Designing a nanobody against a probable Fe(2+)-trafficking protein

The surface this nanobody covers on its target, a probable Fe(2+)-trafficking protein, consists mainly of a loop carrying acidic, aromatic and proline residues and the helices beside it. All structures and effects on binding here are computed rather than measured, and reflect how a predicted interface is judged.

The target sequence is: MKKIYCMKLQKQLEGFDESPFPGPIGQKILKHISKKAWQMWLDRQVMLINEYQLNTFDPKAQTFLKEQMETFLFSKDQEPPPPPGYTETKKNK

The starting nanobody is: QVQLVESGGGLVQSGDSLRLSCTASGRISSFDKLGWYRQAPGKRRELVADIVLGVFLYYADSVKGRFTISRDNTKDTVYLQMNSLKPEDTAVYYCNARNSLSDLDYWGKGTQVTVSS

The two are predicted to dock like this:
């Protein structure tokens, strides 16, 4: 069991043995983000995809989701901006 | 325990295409990392392509533009479409599935891909 200080939840919680995400942001997650906070991001990712009707094969959607992940896990700002090139639509079709 | 079974390997000529399949005995939607690795004789196993969080696709530089990873959650299957094959693509190709929250990591037994010039 590996405990870390989770920056998102501001307490000691179980972290990861291996990074759950590639690249430099994955190393930051490994060092500072608990499994609990990661599960919260997974749940939020599903909500964002559904709410904005994101096409997950679209590079703009992928960039948006990566930016939202970084903000959710590491930033004080919790309100995501709309995706680039996306117009706000309140309803799924 | 989840089992991963690769198929679709074989002997082909340079320029040919192959499609690898990896079928899981459990739900692939429960894994946050799904990928293909390969190991050529005398070399270390290397990442070929990866799907992370069901959204983020990563490719080794040597296969970008030629290989495409995809998945079908209803069939619990991960695919690797390999186009414009080269002799240097010759390797055993392994399917990998990982759940980072539970530290579960599963590997297939591999399928041989041989590309002759």
């Amino acid at each position: 069991m590996k405990k870390i200080y989770c920056m998102k939840l501001q307490k000691q919680l179980e972290g990861f043995d291996e990074s759950p995400f590639p690249g430099p942001i994955g190393q930051k997650i490994l060092k500072h983000i608990s499994k609990k906070a990661w599960q919260m991001w997974l749940d939020r990712q599903v909500m964002l995809i559904n709410e904005y009707q994101l096409n997950t094969f679209d590079p703009k959607a992928q960039t948006f989701l990566k930016e939202q992940m970084e903000t959710f896990l590491f930033s004080k700002d919790q309100e995501p901006p709309p995706p680039p090139g996306y117009t706000e639509t309140k309803k799924n079709k | 325990q989840v089992q991963l079974v690769e198929s679709g390997g074989g002997l082909v000529q340079s320029g040919d295409s192959l499609r690898l399949s990896c079928t899981a005995s459990g739900r692939i939607s429960s894994f946050d990392k799904l990928g293909w690795y390969r190991q050529a004789p005398g070399k270390r196993r290397e990442l070929v392509a990866d799907i992370v969080l069901g959204v983020f696709l990563y490719y080794a530089d040597s296969v970008k533009g030629r290989f495409t990873i995809s998945r079908d959650n209803t069939k619990d299957t991960v695919y690797l479409q390999m186009n414009s094959l080269k002799p240097e693509d010759t390797a055993v190709y392994y399917c990998n599935a990982r759940n980072s929250l539970s530290d579960l990591d599963y590997w297939g037994k591999g399928t041989q891909v041989t590309v002759s010039s």

Residues are numbered sequentially along each chain, not by an antibody scheme. Every edit is made in the binder, and each variant is compared with the reference, the best design so far.

Is Arg98→Tyr bad news for binding? Yes, binding is predicted to weaken. Arg98, in CDR3, only grazes the target's Glu18, yet with tyrosine the binder cannot be placed with confidence. A positive charge near this acidic stretch may matter more than so light a contact suggests. The starting design remains the reference.

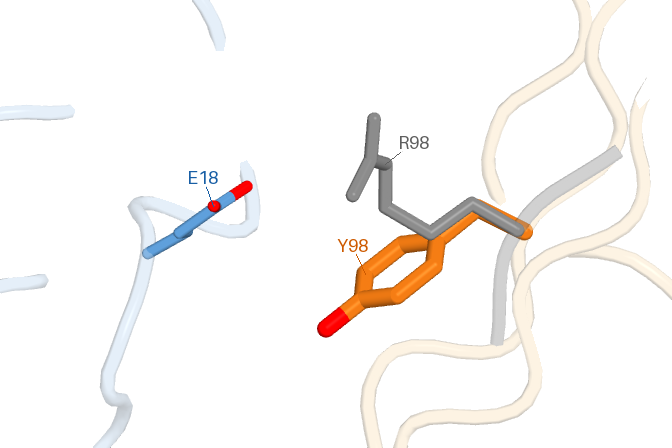
Arg98→Tyr is shown beside target Glu18, with the old side chain gray, the new one orange and target residues blue, as in all close-ups. In every panel, a dashed line is a polar contact in that particular model; the text goes by what most predictions agree on, which may be fewer bonds.

Is Lys33→Arg + Val52→Ile + Ser100→His a good idea or a bad one? Neither, as predicted binding holds steady, and the reference stays. In CDR1, Arg33 lies against the target's Pro20 and Phe21, while in CDR2, Ile52 keeps valine's partners. His100, in CDR3, reaches target Glu18, and both it and Arg33 hydrogen-bond to the backbone of target Ser19. Losses elsewhere, including the backbone hydrogen bond from binder Leu101 to target Lys35, may cancel these gains.

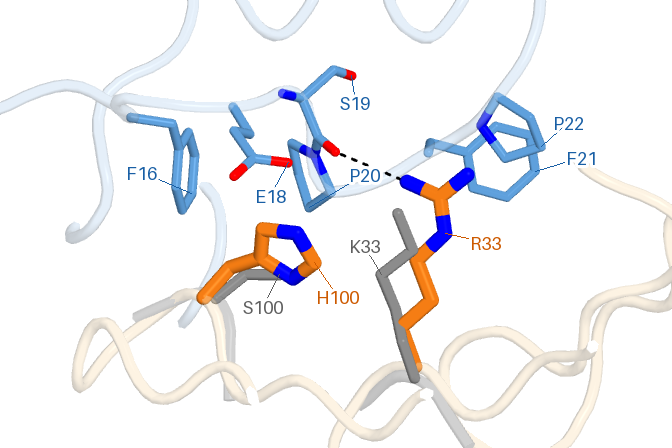
Ser100→His and Lys33→Arg appear with target Phe16 and the loop from Glu18 to Pro22.

Does binding survive Leu53→Ile + Tyr58→Asn + Ser100→Gly intact? Yes, it is predicted to be about the same. In CDR2, Ile53 keeps the target's Phe21, Trp38, Leu42 and Gln45 as partners, and Asn58 still meets target Pro22. Gly100 only skims target Phe16 and Lys35, and binder Val55 loses its backbone hydrogen bond to target Gln62. The set is tolerated but not carried forward.

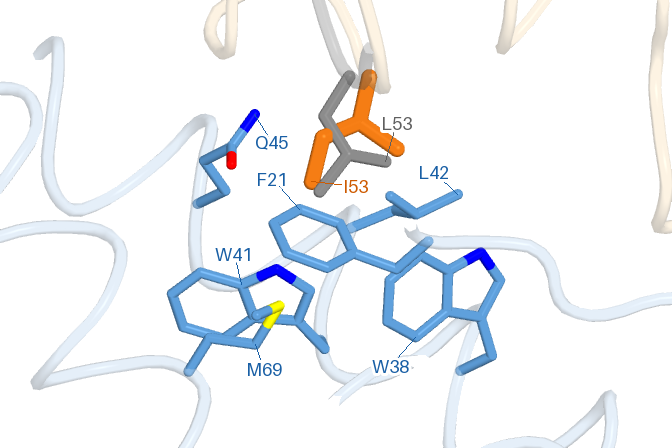
Leu53→Ile is drawn among target residues including Phe21, Trp38, Leu42 and Gln45.

Suppose Lys33→Arg + Asp105→Ser were present: would the nanobody be a poorer binder? No, a better one by prediction, and this becomes the reference. Where lysine only brushes the target loop, arginine hydrogen-bonds to its Ser19 backbone and rests on Pro20 and Phe21. Its flat guanidinium group suits both jobs. Position 105, in CDR3, has no lasting target contact before or after, but removing a negative charge could also help, so the credit cannot be divided.

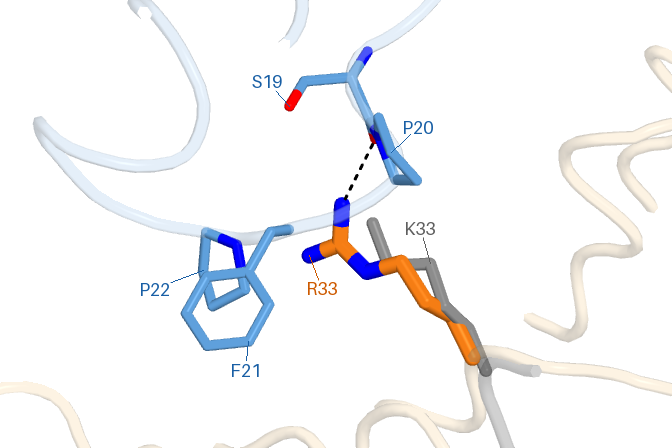
Lys33→Arg is shown with target Ser19, Pro20, Phe21 and Pro22.

Would Leu101→Lys + Asp103→Met be bad news? Yes, predicted binding falls sharply. In CDR3, Leu101 nestles among the target's Phe16, Lys35 and Trp38, whereas lysine merely grazes target Gln39. Met103 still touches target Lys35 but cannot form aspartate's salt bridge with it. Losing either the hydrophobic fit or the charge pair could explain the drop.

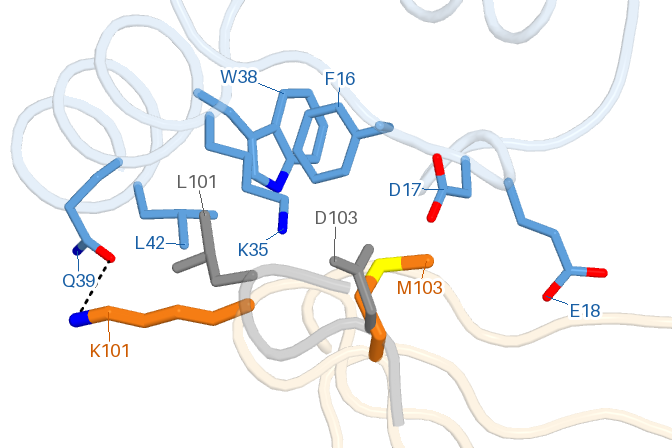
Leu101→Lys and Asp103→Met appear with target residues including Phe16, Asp17, Lys35, Trp38 and Gln39.

What about Val52→Ile alone, good idea or bad? Good, since predicted affinity rises, and the edit joins the reference. Both side chains sit against the target's Phe21 and Pro22, so the contacts show no new partner to explain the gain. Isoleucine's extra carbon may simply fill the space beside those rings more snugly.

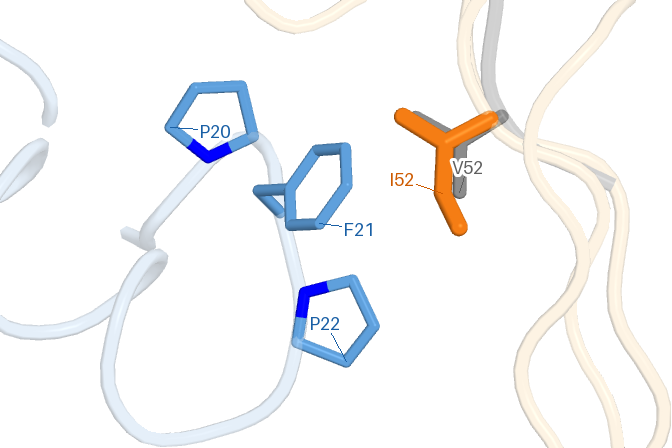
Val52→Ile is shown beside target Pro20, Phe21 and Pro22.

Does binding come through Asp32→Ser + Leu57→Thr + Ser102→Glu intact? No, it is predicted to weaken. Asp32 in CDR1 lightly touches target Trp38, and Leu57 in CDR2 does the same with target Gln62, but neither replacement holds a contact. Position 102, in CDR3, has no steady partner either way. Such small differences do not clearly explain the decline.

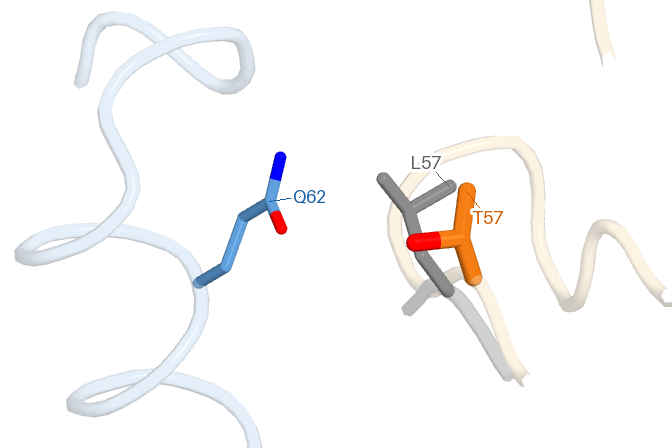
Leu57→Thr is drawn with target Gln62.

Suppose the binder carried Asp50→Leu + Ile52→Leu + Leu101→Asp: would it bind more poorly? Yes, far more poorly in the prediction, which yields no reliable arrangement of the complex. In the reference, the two CDR2 residues lie by target Pro22, and Leu101 sits against target Phe16 and Trp38. Putting a carboxylate beside those aromatic rings is a plausible cause, though the CDR2 edits may contribute.

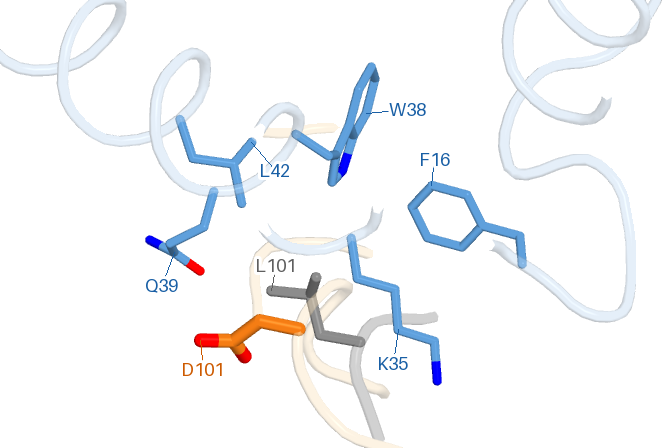
Leu101→Asp appears with target Phe16, Lys35, Trp38, Gln39 and Leu42.

Is Leu57→Ile bad news for the binder? No, it is predicted to be neither good nor bad, and the reference is unchanged. Leucine's faint contact with target Gln62 disappears. This position seems peripheral enough that exchanging one branched hydrophobic side chain for another matters little.

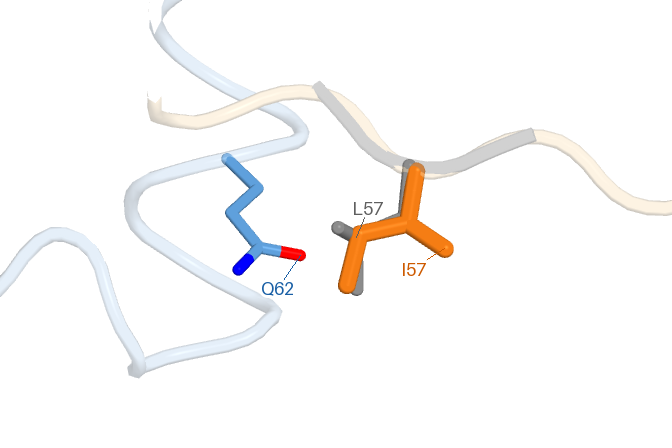
Leu57→Ile is shown with target Gln62.

Is Ser100→Ile a good move or a bad one? A bad one, with a large drop in predicted binding. Isoleucine meets the target's Phe16 and Pro20 just as serine does, but binder Arg33 loses target Pro20, and binder Leu53 no longer nestles against target Gln45. A bulky, branched side chain here may push other parts of the interface out of place.

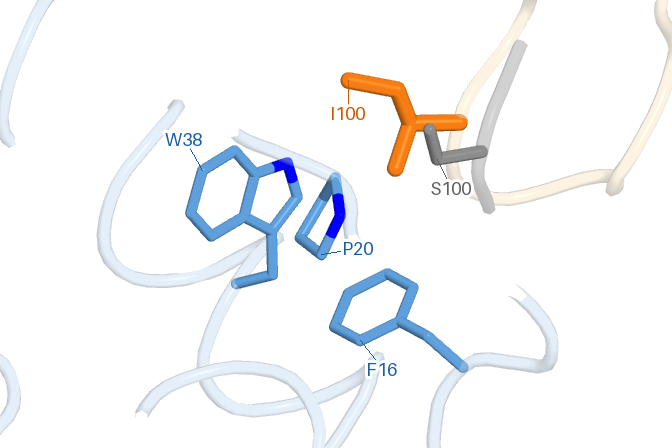
Ser100→Ile is drawn with target Phe16, Pro20 and Trp38.

Does binding survive Arg33→Trp? No, it is predicted to weaken greatly. Tryptophan covers the target's Pro20, Phe21 and Pro22, and binder Leu53 and Tyr58 both gain contact with that same Phe21. However, the hydrogen bond to the backbone of target Ser19 is gone, along with the positive charge. Extra hydrophobic contact apparently cannot replace what arginine supplies.

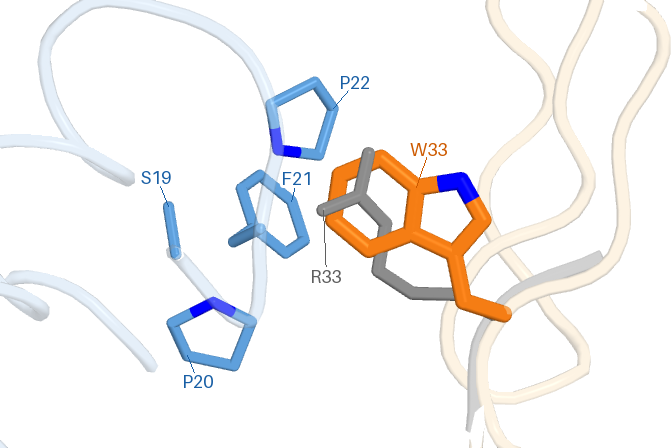
Arg33→Trp appears beside the target loop from Ser19 to Pro22.

With Ile52→Leu + Leu53→Val + Val55→Leu, would this be a poorer binder? Yes, a much poorer one by prediction. Leu52 keeps the same partners, but the shorter Val53 no longer reaches target Trp38, and Leu55 trades the target's Thr56 and Leu65 for its Phe57. Binder Leu101 also loses target Trp38 and Gln39. All these CDR2 edits stay hydrophobic, which suggests that length and branching matter too.

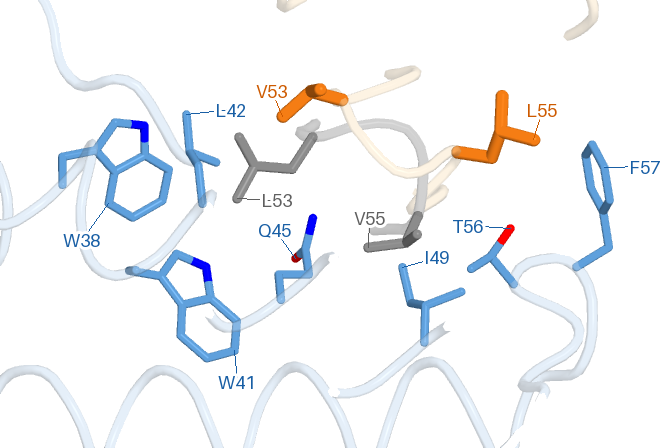
Leu53→Val and Val55→Leu are shown with target residues including Trp38, Leu42, Gln45, Thr56 and Phe57.

Does Arg98→Gly spell bad news? Yes, predicted binding is far worse, and the binder's placement becomes uncertain. In the current reference, Arg98 forms a salt bridge with target Glu18 and a hydrogen bond to the backbone of target Ser19. Glycine has no side chain to do either, and may also loosen CDR3.

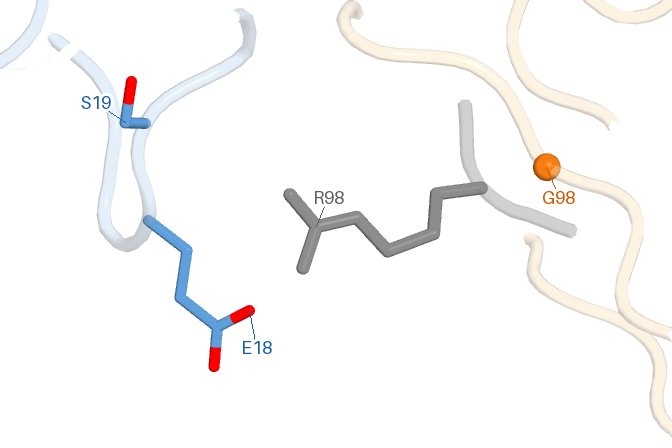
Arg98→Gly is drawn with target Glu18 and Ser19.

How about Ile52→Tyr + Phe56→Ala + Asp103→Arg, good idea or bad? Bad, as predicted binding plunges and no dependable complex emerges. Tyrosine may crowd the target's Phe21 and Pro22. Alanine removes a CDR2 ring that lies against target Phe21, Leu65 and Lys66, and arginine reverses the charge paired with target Lys35. Any of these could be responsible.

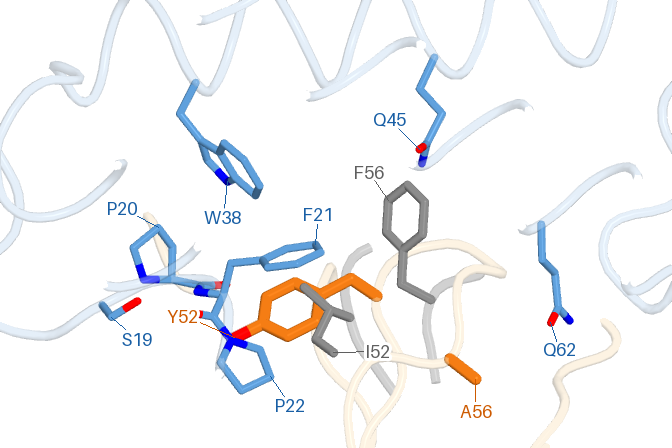
Phe56→Ala and Ile52→Tyr appear with target residues including Phe21, Pro22, Trp38 and Gln62.

Does binding withstand Leu53→Arg + Leu101→Arg? No, it is predicted to be far weaker, with no trustworthy position for the binder. Both leucines lean on the target's helical Trp38, one from CDR2 and the other from CDR3. Long, charged side chains are probably costly to bury there, and Arg101 could also be repelled by target Lys35.

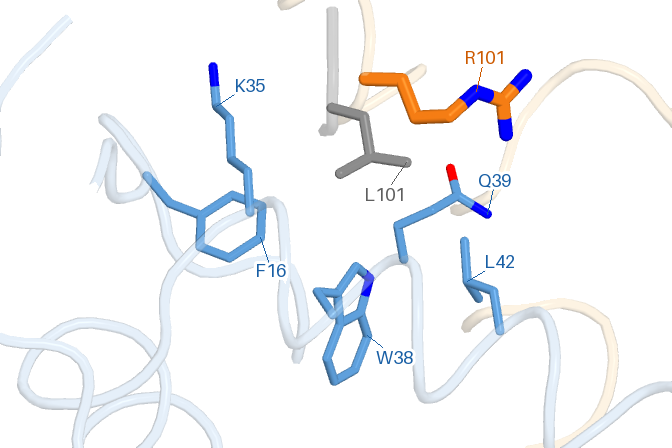
Leu101→Arg, with the variant laid onto the reference's pose, is shown with target Phe16, Lys35, Trp38, Gln39 and Leu42.

Suppose Val55→Gln were made: would binding be poorer? Yes, it is expected to be much poorer. Valine touches the target's Thr56 and Leu65, while glutamine keeps only the threonine. Binder Phe56 gains contact with target Gln45, but binder Leu53 loses its backbone hydrogen bond to that residue, and binder Leu101 loses target Gln39. The longer, polar side chain seems to shift how the binder sits on the helices.

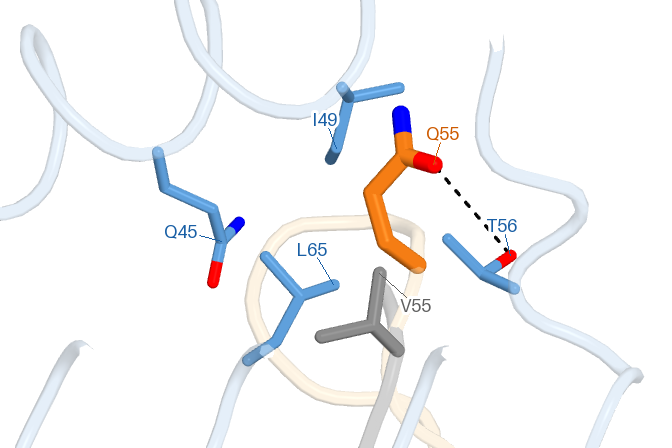
Val55→Gln is drawn with target Gln45, Ile49, Thr56 and Leu65.

Is Ser30→Asp + Leu57→Ile + Ser100→Pro bad news for binding? No, the prediction is good news, and this variant becomes the reference. Neither Asp30, in CDR1, nor Ile57 holds a target contact, and Pro100 meets the target's Phe16 and Pro20 as serine does. Proline's compact ring may steady CDR3, but the contacts do not show why binding should improve. Leu57→Ile is about neutral alone, and the other two edits are not separated here.

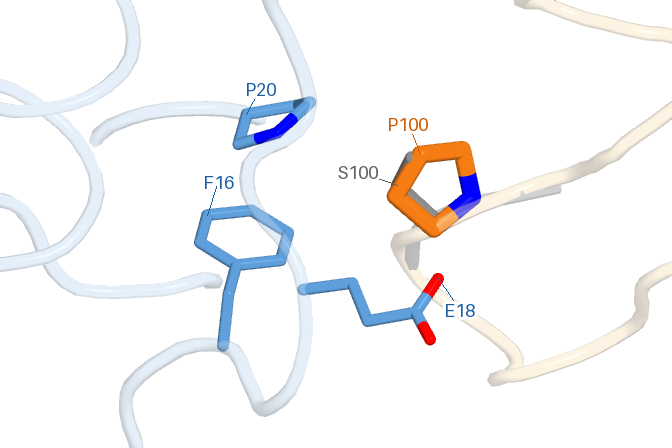
Ser100→Pro appears with target Phe16, Glu18 and Pro20.

Is Arg33→Ala a good idea or a bad one? A bad one, for predicted binding drops steeply. Alanine gives up the hydrogen bond to target Ser19 and the contacts with target Pro20 and Phe21. The salt bridge from binder Arg98 to target Glu18 goes too, suggesting that Arg33 helps hold this part of the interface together.

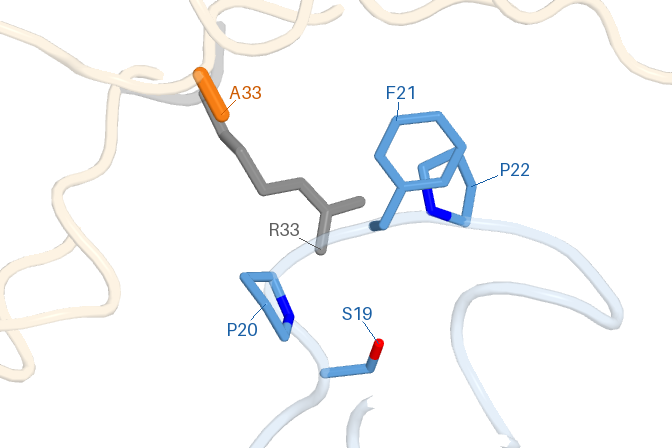
Arg33→Ala is shown with target Ser19, Pro20, Phe21 and Pro22.

Does binding survive Asp30→Ser + Pro100→His intact? No, it is predicted to weaken severely. Position 30 still has no steady partner. Histidine keeps proline's contacts, adds target Glu18 and hydrogen-bonds to the backbone of target Ser19. Meanwhile binder Arg33 loses target Pro20 and Phe21, and the binder's framework Leu47 loses target Pro22. As in the earlier histidine variant, local gains come with losses elsewhere, perhaps through crowding.

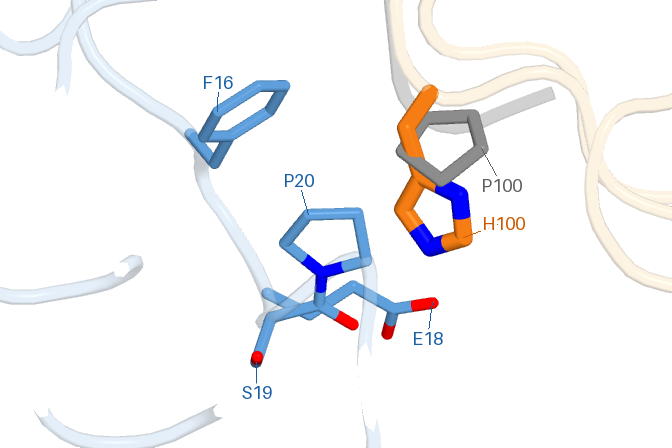
Pro100→His is drawn with target Phe16, Glu18, Ser19 and Pro20.

The best design overall carries Ser30→Asp + Lys33→Arg + Val52→Ile + Leu57→Ile + Ser100→Pro + Asp105→Ser. It is predicted to bind far better than the starting nanobody, with moderate confidence in the modelled interface.

Its sequence is: QVQLVESGGGLVQSGDSLRLSCTASGRISDFDRLGWYRQAPGKRRELVADIILGVFIYYADSVKGRFTISRDNTKDTVYLQMNSLKPEDTAVYYCNARNPLSDLSYWGKGTQVTVSS

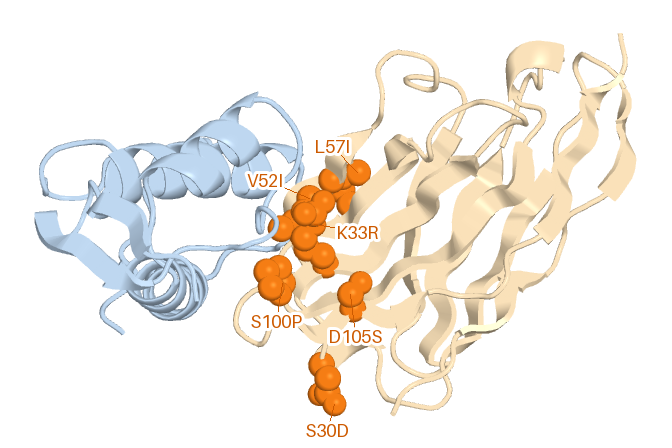
The whole final complex has the target in pale blue and the binder in pale orange, with side chains that differ from the start as orange spheres.

What, then, does this target want from a binder? Along its loop, the predictions favor arginine at binder position 33, to bond with the target's Ser19 backbone and cover its Pro20 and Phe21, and another arginine at 98, to pair with target Glu18. They favor isoleucine over valine at binder position 52, against target Phe21 and Pro22, with binder Leu47 and Tyr58 also meeting that proline. At binder position 100 they favor a compact residue: proline appears in the best design, and serine and glycine seem tolerated.

Toward the helices, the favored designs keep well-fitted hydrophobic side chains: binder Leu53 and Leu101 against target Trp38, and binder Val55 and Phe56 against target Leu65. They also keep binder Asp103 paired with target Lys35. Apart from position 55, this evidence comes from combined edits and is less certain for each residue.

The predictions argue against replacing either arginine, putting charged or polar side chains at binder positions 53, 55 or 101, and adding bulk at 100. They also caution against judging an edit by its new contacts alone, since a side chain can touch more of the target while the rest of the binder loses its fit.